# Side-chain preferences of a minibinder against a FeoA-like domain

The surface covered by this 81-residue minibinder comprises an exposed β-strand edge, hydrophobic side chains on either side of it, and a neighbouring loop bearing tyrosine and proline. It belongs to the target, a ferrous iron transporter FeoA-like domain-containing protein from unclassified Elusimicrobiota.

Target sequence: MIISLPNLAENKTAKVIKIEGGHGIQKKLETLGIRNDVKIKKMSSSAYSGPIIVNVGQTKIAIGKGIANKIIVEVTE

Starting binder: SEEEEKAYKKYTKVFPDEVLKSAVEKKYGKKVAEKVIKLVREYPGLFVAALEKVGLVKVTDEEFEEPRKEFNKKLKEIKNQ

Co-folded model of the target and the binder:
């Protein structure tokens, strides 16, 4: 199932398949370890217009809502 | 507010108060840490800014600039007490 990151359920792991947006956004996410074929786990949905919290490996990353909408993932089991 | 309590609970599920308190204590001391915990309980919108300040989370975008500025202002006030 292919969805945007905000639509991923809490505590689910997914594989990044596409990052929509320009080179600047892709470079920024790549610096944080977020690129195609990387697995991410959603730790917390957005609350009170705050960021989504994910794990990439051992690193916790707060992802703003605008950038999160541009991250397309495939849900893994 | 109810919305603020919900946000606080979501973030403390991932980052328990003890984790944030310990990290702030290591960097700024116990007195500051106690006040920071009270601050983020009162203003949950500053929770992620506090986490970023002590290195517990990395942040993706500039939309966190306003919470970051506000937290830094409050932290400075706390350190002057």
């Amino acid at each position: 199932m292919i969805i945007s990151l905000p639509n991923l359920a809490e505590n689910k792991t997914a594989k990044v398949i596409k990052i929509e947006g320009g080179h600047g956004i892709q470079k920024k996410l790549e610096t944080l370890g977020i690129r195609n074929d990387v697995k991410i786990k959603k730790m917390s949905s957005s609350a009170y217009s705050g960021p989504i919290i994910v794990n990439v490996g051992q690193t916790k990353i707060a992802i703003g809502k605008g950038i999160a909408n541009k991250i397309i993932v495939e849900v893994t089991e | 507010s109810e919305e603020e309590e919900k946000a606080y609970k979501k973030y403390t599920k991932v980052f328990p108060d003890e984790v944030l308190k310990s990290a702030v204590e290591k960097k700024y001391g116990k007195k500051v840490a106690e006040k920071v915990i009270k601050l983020v309980r009162e203003y949950p919108g500053l929770f992620v800014a506090a986490l970023e300040k002590v290195g517990l989370v990395k942040v993706t975008d500039e939309e966190f600039e306003e919470p970051r500025k506000e937290f830094n202002k409050k932290l400075k006030e706390i350190k002057n007490q």

Binder Lys58 to Thr60 form a short strand that pairs with the backbone of target Lys60 and Ala62. The binder's first helix runs past target Tyr48, Ala47 and Met43, while binder Phe15 meets target Ile53, and binder Val48 and Phe64 meet target Pro51. All structures and binding effects described here are computed, not measured. Each mutant is made from, and compared with, the current lead, the best design up to that point.

## 1. Serine at position 48

With serine in place of Val48, the binder's predicted hold on the target is weaker. Valine rests against target Pro51, a nonpolar ring for which a small, polar serine is probably a poorer partner. The mutant cannot be placed reliably on the target, so its contacts are unknown. The starting design remains the current lead.

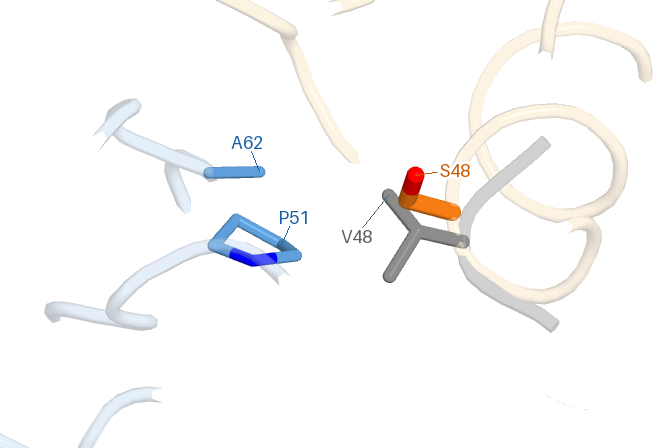
Serine (orange) in place of binder Val48 (gray), with target Pro51 and Ala62 (blue). Here and below, any dashes link polar atoms that lie close in one sampled model; only those that persist from model to model count as bonds in the text.

## 2. Asparagine at position 3

The prediction for asparagine in place of Glu3 is a gain in binding. Glutamate, early in the first helix, lies against target Tyr48, whereas asparagine makes no persistent contact in this model. Elsewhere, binder Glu63 acquires a hydrogen bond to the backbone of target Gly64. Removing a negative charge may help, but the local contacts do not explain the gain. Asn3 is carried forward.

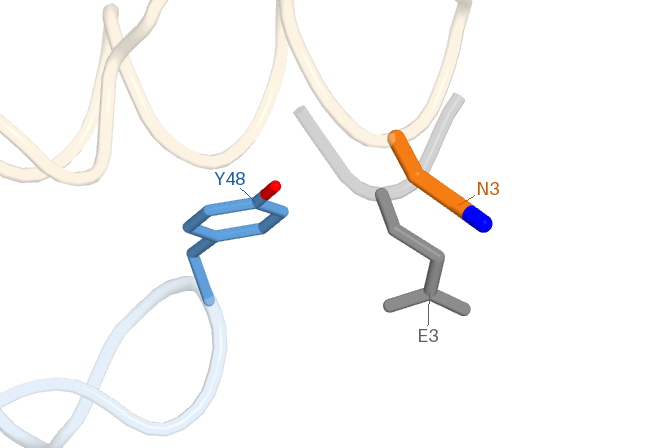
Asparagine in place of binder Glu3, with target Tyr48.

## 3. Tryptophan at position 57

With tryptophan in place of Val57, the binder is expected to bind far more loosely. Valine sits just before the binder's strand, against target Lys60, Ile61 and Ala62. No dependable binding geometry emerges for the mutant; plausibly, the bulky indole cannot fit where the strands come together. Val57 stays.

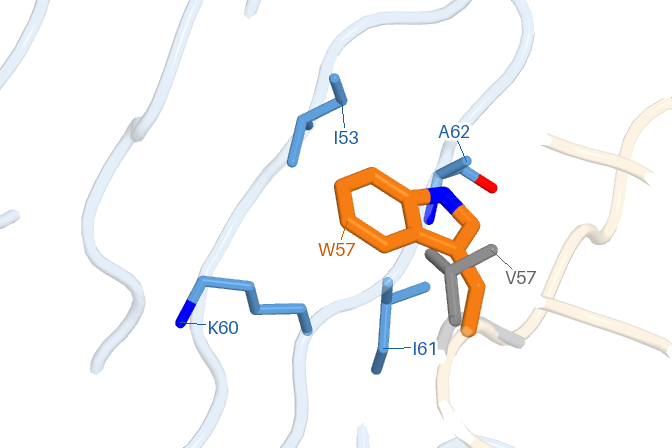
Tryptophan in place of binder Val57, with target Ile53, Lys60, Ile61 and Ala62.

## 4. Lysine at position 7, phenylalanine at 63

The mutant with lysine in place of Ala7 and phenylalanine in place of Glu63 is predicted to perform better than the current lead. Lysine, like alanine, only grazes target Ala47 and Tyr48. In the loop after the binder's strand, phenylalanine gives up glutamate's hydrogen bonds to the backbone of target Gly64, Gly66 and Ile67, but still lies against Gly64 and also reaches target Pro51.

Binder Asp61 gains contact with target Ile67 as binder Thr60 loses it, and binder Val48 eases away from target Pro51. The benefit cannot be assigned to either mutation alone, and both are carried forward.

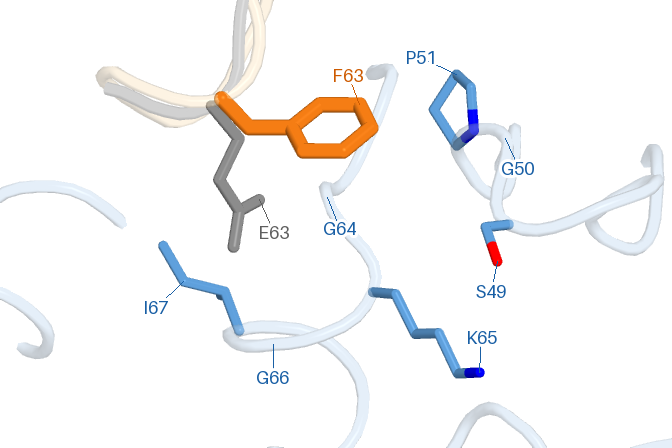
Phenylalanine in place of binder Glu63, with target Ser49 to Pro51 and Gly64 to Ile67.

## 5. Valine at position 3

Valine in place of Asn3 yields a binder computed to be about as tight as the current lead. In that lead, asparagine now touches target Tyr48 and hydrogen-bonds to it. Valine keeps the contact without the bond, and binder Phe63 picks up target Gly50. The hydrogen bond therefore seems to contribute little. Asn3 is retained.

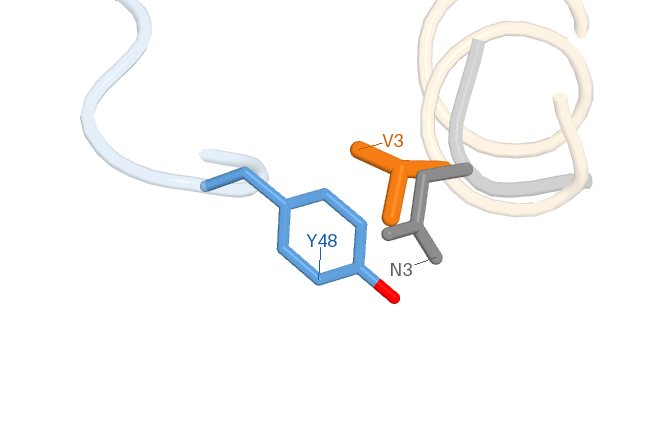
Valine in place of binder Asn3, with target Tyr48.

## 6. Arginine at position 6, leucine at 64

With arginine in place of Lys6 and leucine in place of Phe64, the modelled hold on the target is weaker. Arginine settles against target Tyr48, which lysine hardly reaches. In the binder's last helix, however, leucine sustains none of phenylalanine's contacts with target Pro51, Ala62, Ile63 and Gly64. Losing the broad aromatic face is the likelier cause, although the mutations are not separated. Neither is kept.

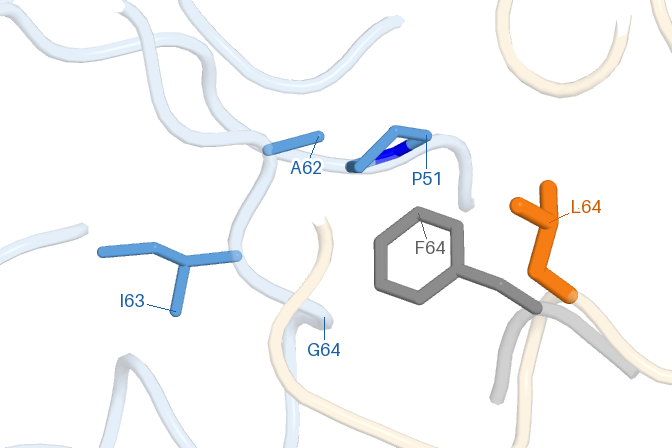
Leucine in place of binder Phe64, with target Pro51, Ala62, Ile63 and Gly64.

## 7. Histidine at position 15

The prediction for histidine in place of Phe15 is a large loss. From the loop after the first helix, phenylalanine covers target Ile53 and Lys60, and the mutant has no trustworthy placement to compare with this. Histidine's smaller, more polar ring is presumably a poor match for an isoleucine and the hydrocarbon stem of a lysine. Phe15 stays.

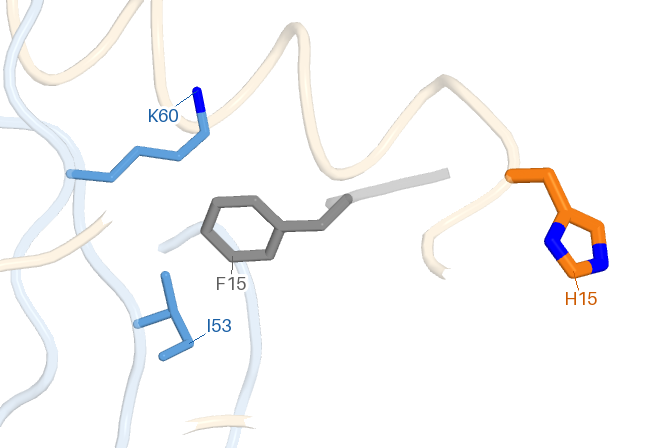
Histidine in place of binder Phe15, superimposed on the current lead's pose, with target Ile53 and Lys60.

## 8. Glutamine at position 48

With glutamine in place of Val48, the binder is predicted to bind far more loosely. In the current lead, valine lightly brushes target Pro51, Ile53 and Ala62; glutamine rests on Ala62. Taken with the serine result, this suggests that a polar group, on a short side chain or a long one, is costly in these nonpolar surroundings. Val48 is retained.

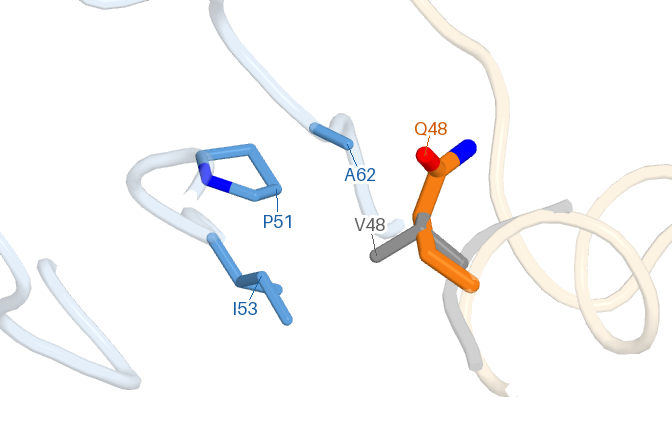
Glutamine in place of binder Val48, with target Pro51, Ile53 and Ala62.

## 9. Aspartate at position 15

The mutant with aspartate in place of Phe15 is computed to perform far worse than the current lead, and its position on the target is uncertain. Aspartate could in principle pair with target Lys60, but any such attraction apparently cannot replace the ring's packing against that residue and target Ile53. The mutation is discarded.

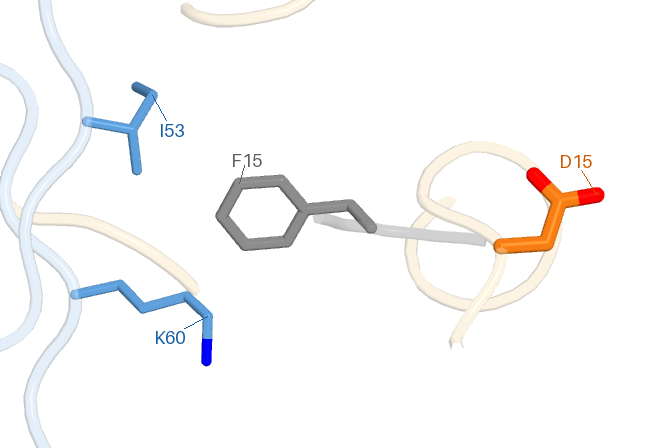
Aspartate in place of binder Phe15, superimposed on the current lead's pose, with target Ile53 and Lys60.

## 10. Methionine at position 15, tyrosine at 64

Methionine in place of Phe15 and tyrosine in place of Phe64 yield a binder predicted to be far looser than the current lead. Methionine keeps target Lys60 but loses Ile53, and tyrosine keeps target Pro51 but loses Ala62, Ile63 and Gly64. The binder shifts, drawing its Val57 away from target Ile61 and Ala62, and its Phe63 from target Pro51. The missing ring, the added hydroxyl or both could be responsible. Neither mutation is kept.

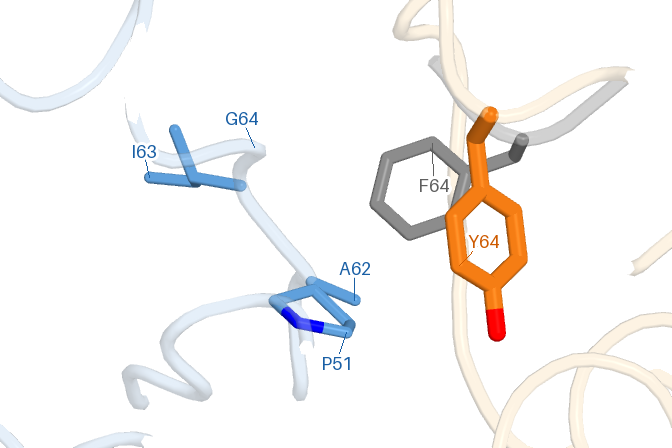
Tyrosine in place of binder Phe64, with target Pro51, Ala62, Ile63 and Gly64.

## 11. Arginine at position 7

With arginine in place of Lys7, the binder's expected hold is weaker. Both side chains are positive and only skim target Ala47 and Tyr48, with arginine also approaching target Gly50. These marginal contacts do not account for the loss. Lys7 stays.

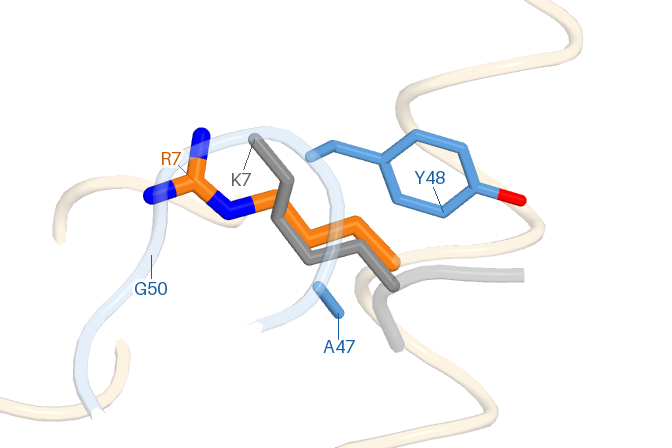
Arginine in place of binder Lys7, with target Ala47, Tyr48 and Gly50.

## 12. Glutamine at position 7, glutamate at 57

The prediction for glutamine in place of Lys7 with glutamate in place of Val57 is a large loss, and the mutant has no reliable bound structure. Lysine lies at the fringe of target Ala47 and Tyr48, whereas valine fits against target Lys60, Ile61 and Ala62. Burying a carboxylate there is a plausible cause, though glutamine may contribute. Both mutations are discarded.

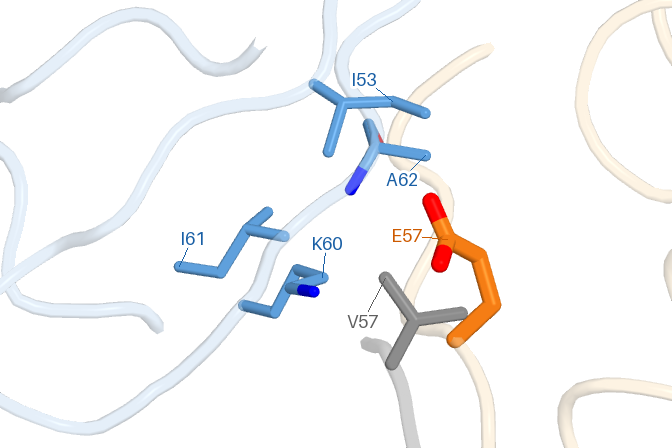
Glutamate in place of binder Val57, with target Ile53, Lys60, Ile61 and Ala62.

## 13. Glutamate at position 3, methionine at 60

With glutamate in place of Asn3 and methionine in place of Thr60, the binder is modelled as binding more loosely. Glutamate loses the hydrogen bond to target Tyr48 and most of the contact. On the binder's strand, threonine touches target Leu32 and Ile63; methionine preserves the backbone pairing and reaches target Lys28, Leu29, Leu32 and Ile67, but not Ile63.

Binder Val14 and Val48 gain target Ser44 and Pro51 respectively, binder Asp61 moves from target Ile67 to Gly64, and binder Phe63 leaves target Pro51 and Gly64. These mixed changes single out neither mutation, and neither is kept.

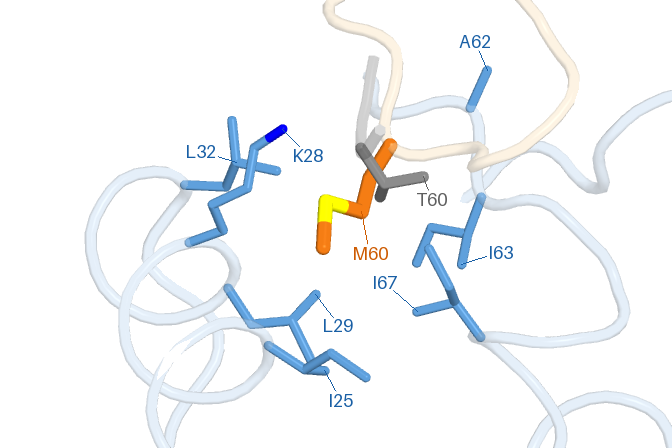
Methionine in place of binder Thr60, with target residues including Lys28, Leu29, Leu32, Ile63 and Ile67.

## 14. Valine at position 63

The mutant with valine in place of Phe63 is predicted to perform about on par with the current lead. Phenylalanine lies against target Pro51 and Gly64, while valine scarcely reaches Gly64. The ring's packing thus appears dispensable, but with no improvement, Phe63 stays.

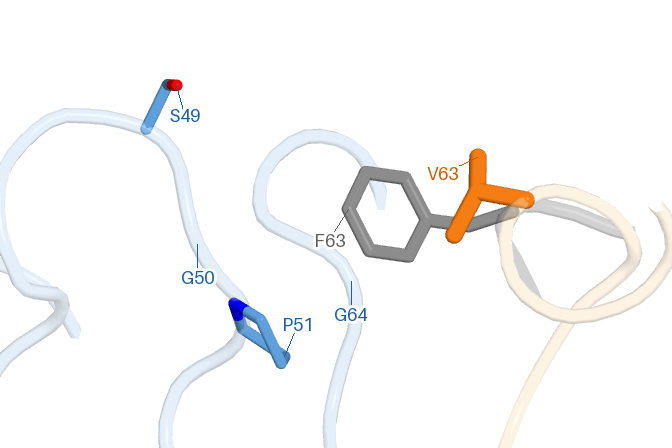
Valine in place of binder Phe63, with target Ser49, Gly50, Pro51 and Gly64.

## 15. Methionine at position 63

Methionine in place of Phe63 yields a binder expected to be about as tight as the current lead. It keeps contact with target Gly64 and gives up target Pro51. This loop position seems to accept nonpolar side chains of quite different shapes. The lead is unchanged.

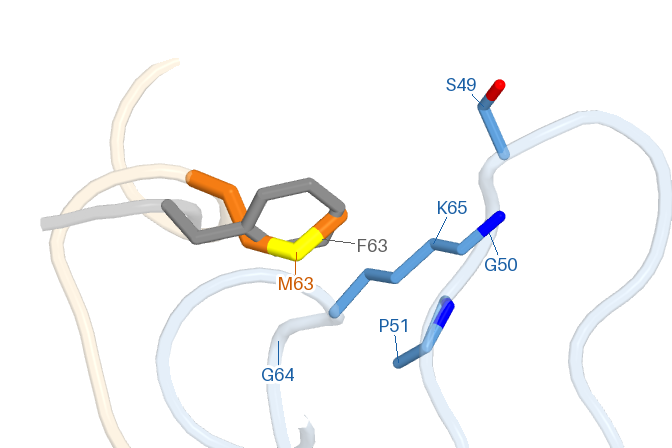
Methionine in place of binder Phe63, with target Ser49 to Pro51, Gly64 and Lys65.

## 16. Isoleucine at position 60

With isoleucine in place of Thr60, the binder's predicted hold is stronger. Isoleucine retains target Leu32 and Ile63, adds target Lys28, Leu29 and Ile67, and pairs with the backbone of target Ala62 and Gly64. Like threonine it is β-branched, which suits a strand, and its larger, wholly nonpolar side chain probably fills this hydrophobic pocket better.

Binder Lys7, Val48 and Val59 also settle against target Tyr48, Pro51 and Ala62 respectively, while binder Asp61 leaves target Ile67 and binder Phe63 leaves target Pro51 and Gly64. Ile60 is carried forward.

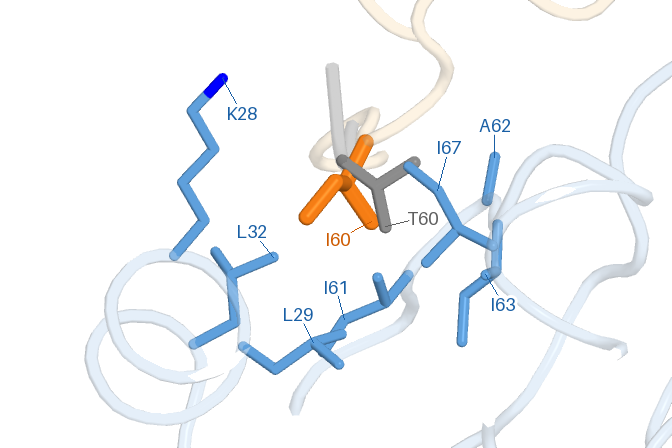
Isoleucine in place of binder Thr60, with target residues including Lys28, Leu29, Leu32, Ile63 and Ile67.

## 17. Glutamate at positions 3 and 63

The prediction for glutamate in place of both Asn3 and Phe63 is a loss. In the current lead, neither residue engages the target steadily. Binder Glu63 also stays clear, while binder Glu3 gains packing and a backbone hydrogen bond with target Tyr48. The contacts therefore do not explain the result, although the added negative charge may matter. Neither reversion is kept.

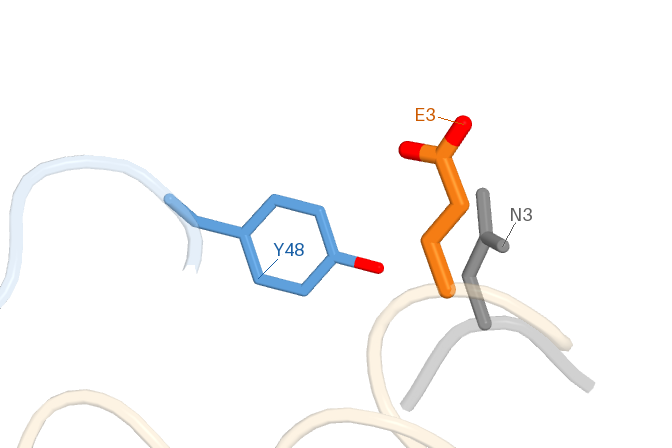
Glutamate in place of binder Asn3, with target Tyr48.

## 18. Glutamine at position 60

With glutamine in place of Ile60, the binder is computed to bind more loosely. Glutamine preserves the backbone pairing and still touches target Lys28, Leu32 and Ile67, but loses target Leu29 and Ile63. A flexible chain ending in an amide probably complements these hydrophobic residues less well. Ile60 stays.

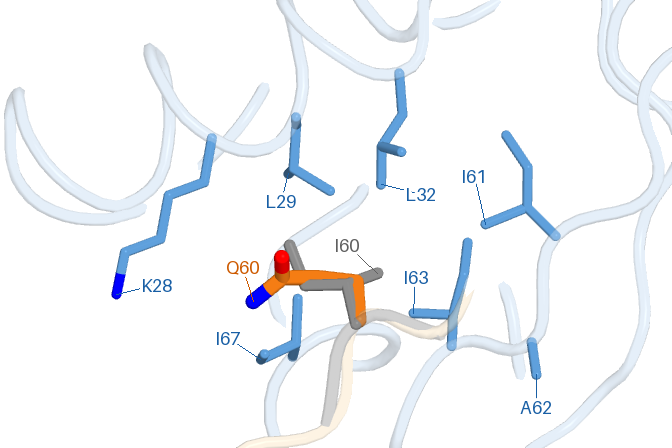
Glutamine in place of binder Ile60, with target residues including Lys28, Leu29, Leu32, Ile63 and Ile67.

## 19. Leucine at position 15, glutamate at 61

The mutant with leucine in place of Phe15 and glutamate in place of Asp61 is predicted to perform far worse than the current lead. Leucine keeps target Lys60 but loses Ile53, whereas glutamate, just past the strand, touches target Gly64 as aspartate does. Binder Tyr11 gains target Ile53, but binder Val57 and Val59 lose target Ile61 and Ala62 respectively. Earlier results at position 15 point to the missing phenyl ring, although this mutant does not isolate it. Neither mutation is kept.

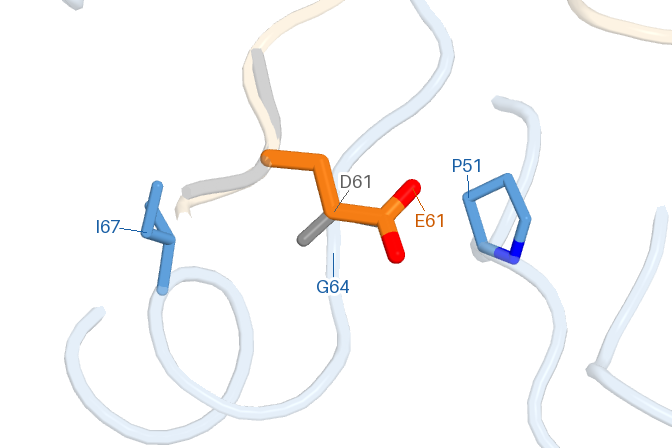
Glutamate in place of binder Asp61, with target Pro51, Gly64 and Ile67.

## The final design and the target's preferences

The best design overall is mutant 16, with asparagine in place of Glu3, lysine in place of Ala7, isoleucine in place of Thr60 and phenylalanine in place of Glu63. It is predicted to bind far better than the starting design, and its interface is modelled with confidence.

Final binder: SENEEKKYKKYTKVFPDEVLKSAVEKKYGKKVAEKVIKLVREYPGLFVAALEKVGLVKVIDEFFEEPRKEFNKKLKEIKNQ

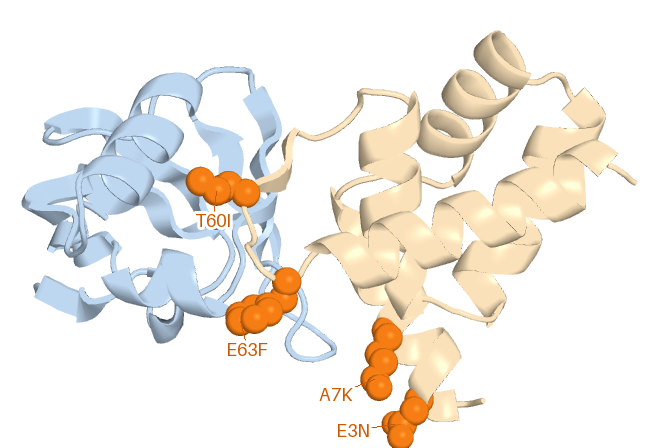
The final complex, with the target pale blue, the binder pale orange and side chains that differ from the start as orange spheres.

The predictions favor a binder whose residues 58 to 60 pair with the target's backbone from Lys60 to Gly64, flanked by closely fitted nonpolar side chains. At binder position 60 they favor isoleucine, reaching target Leu29, Leu32, Ile63 and Ile67, over polar threonine or glutamine. Position 15 calls for phenylalanine against target Ile53 and Lys60, since every mutant lacking it fares far worse. Compact valines suit positions 48 and 57. Phenylalanine also appears preferable at 64, although its replacements occur only alongside other mutations.

The binder's periphery is more permissive. Asparagine and valine serve about equally at position 3, as do phenylalanine, valine and methionine at 63, while lysine is preferred to arginine at 7. The predictions argue against glutamate at 3, polar side chains at 48, and bulk, or probably charge, at 57. Overall, they favor preserving the hydrophobic fit around the paired strands over adding contacts at the rim.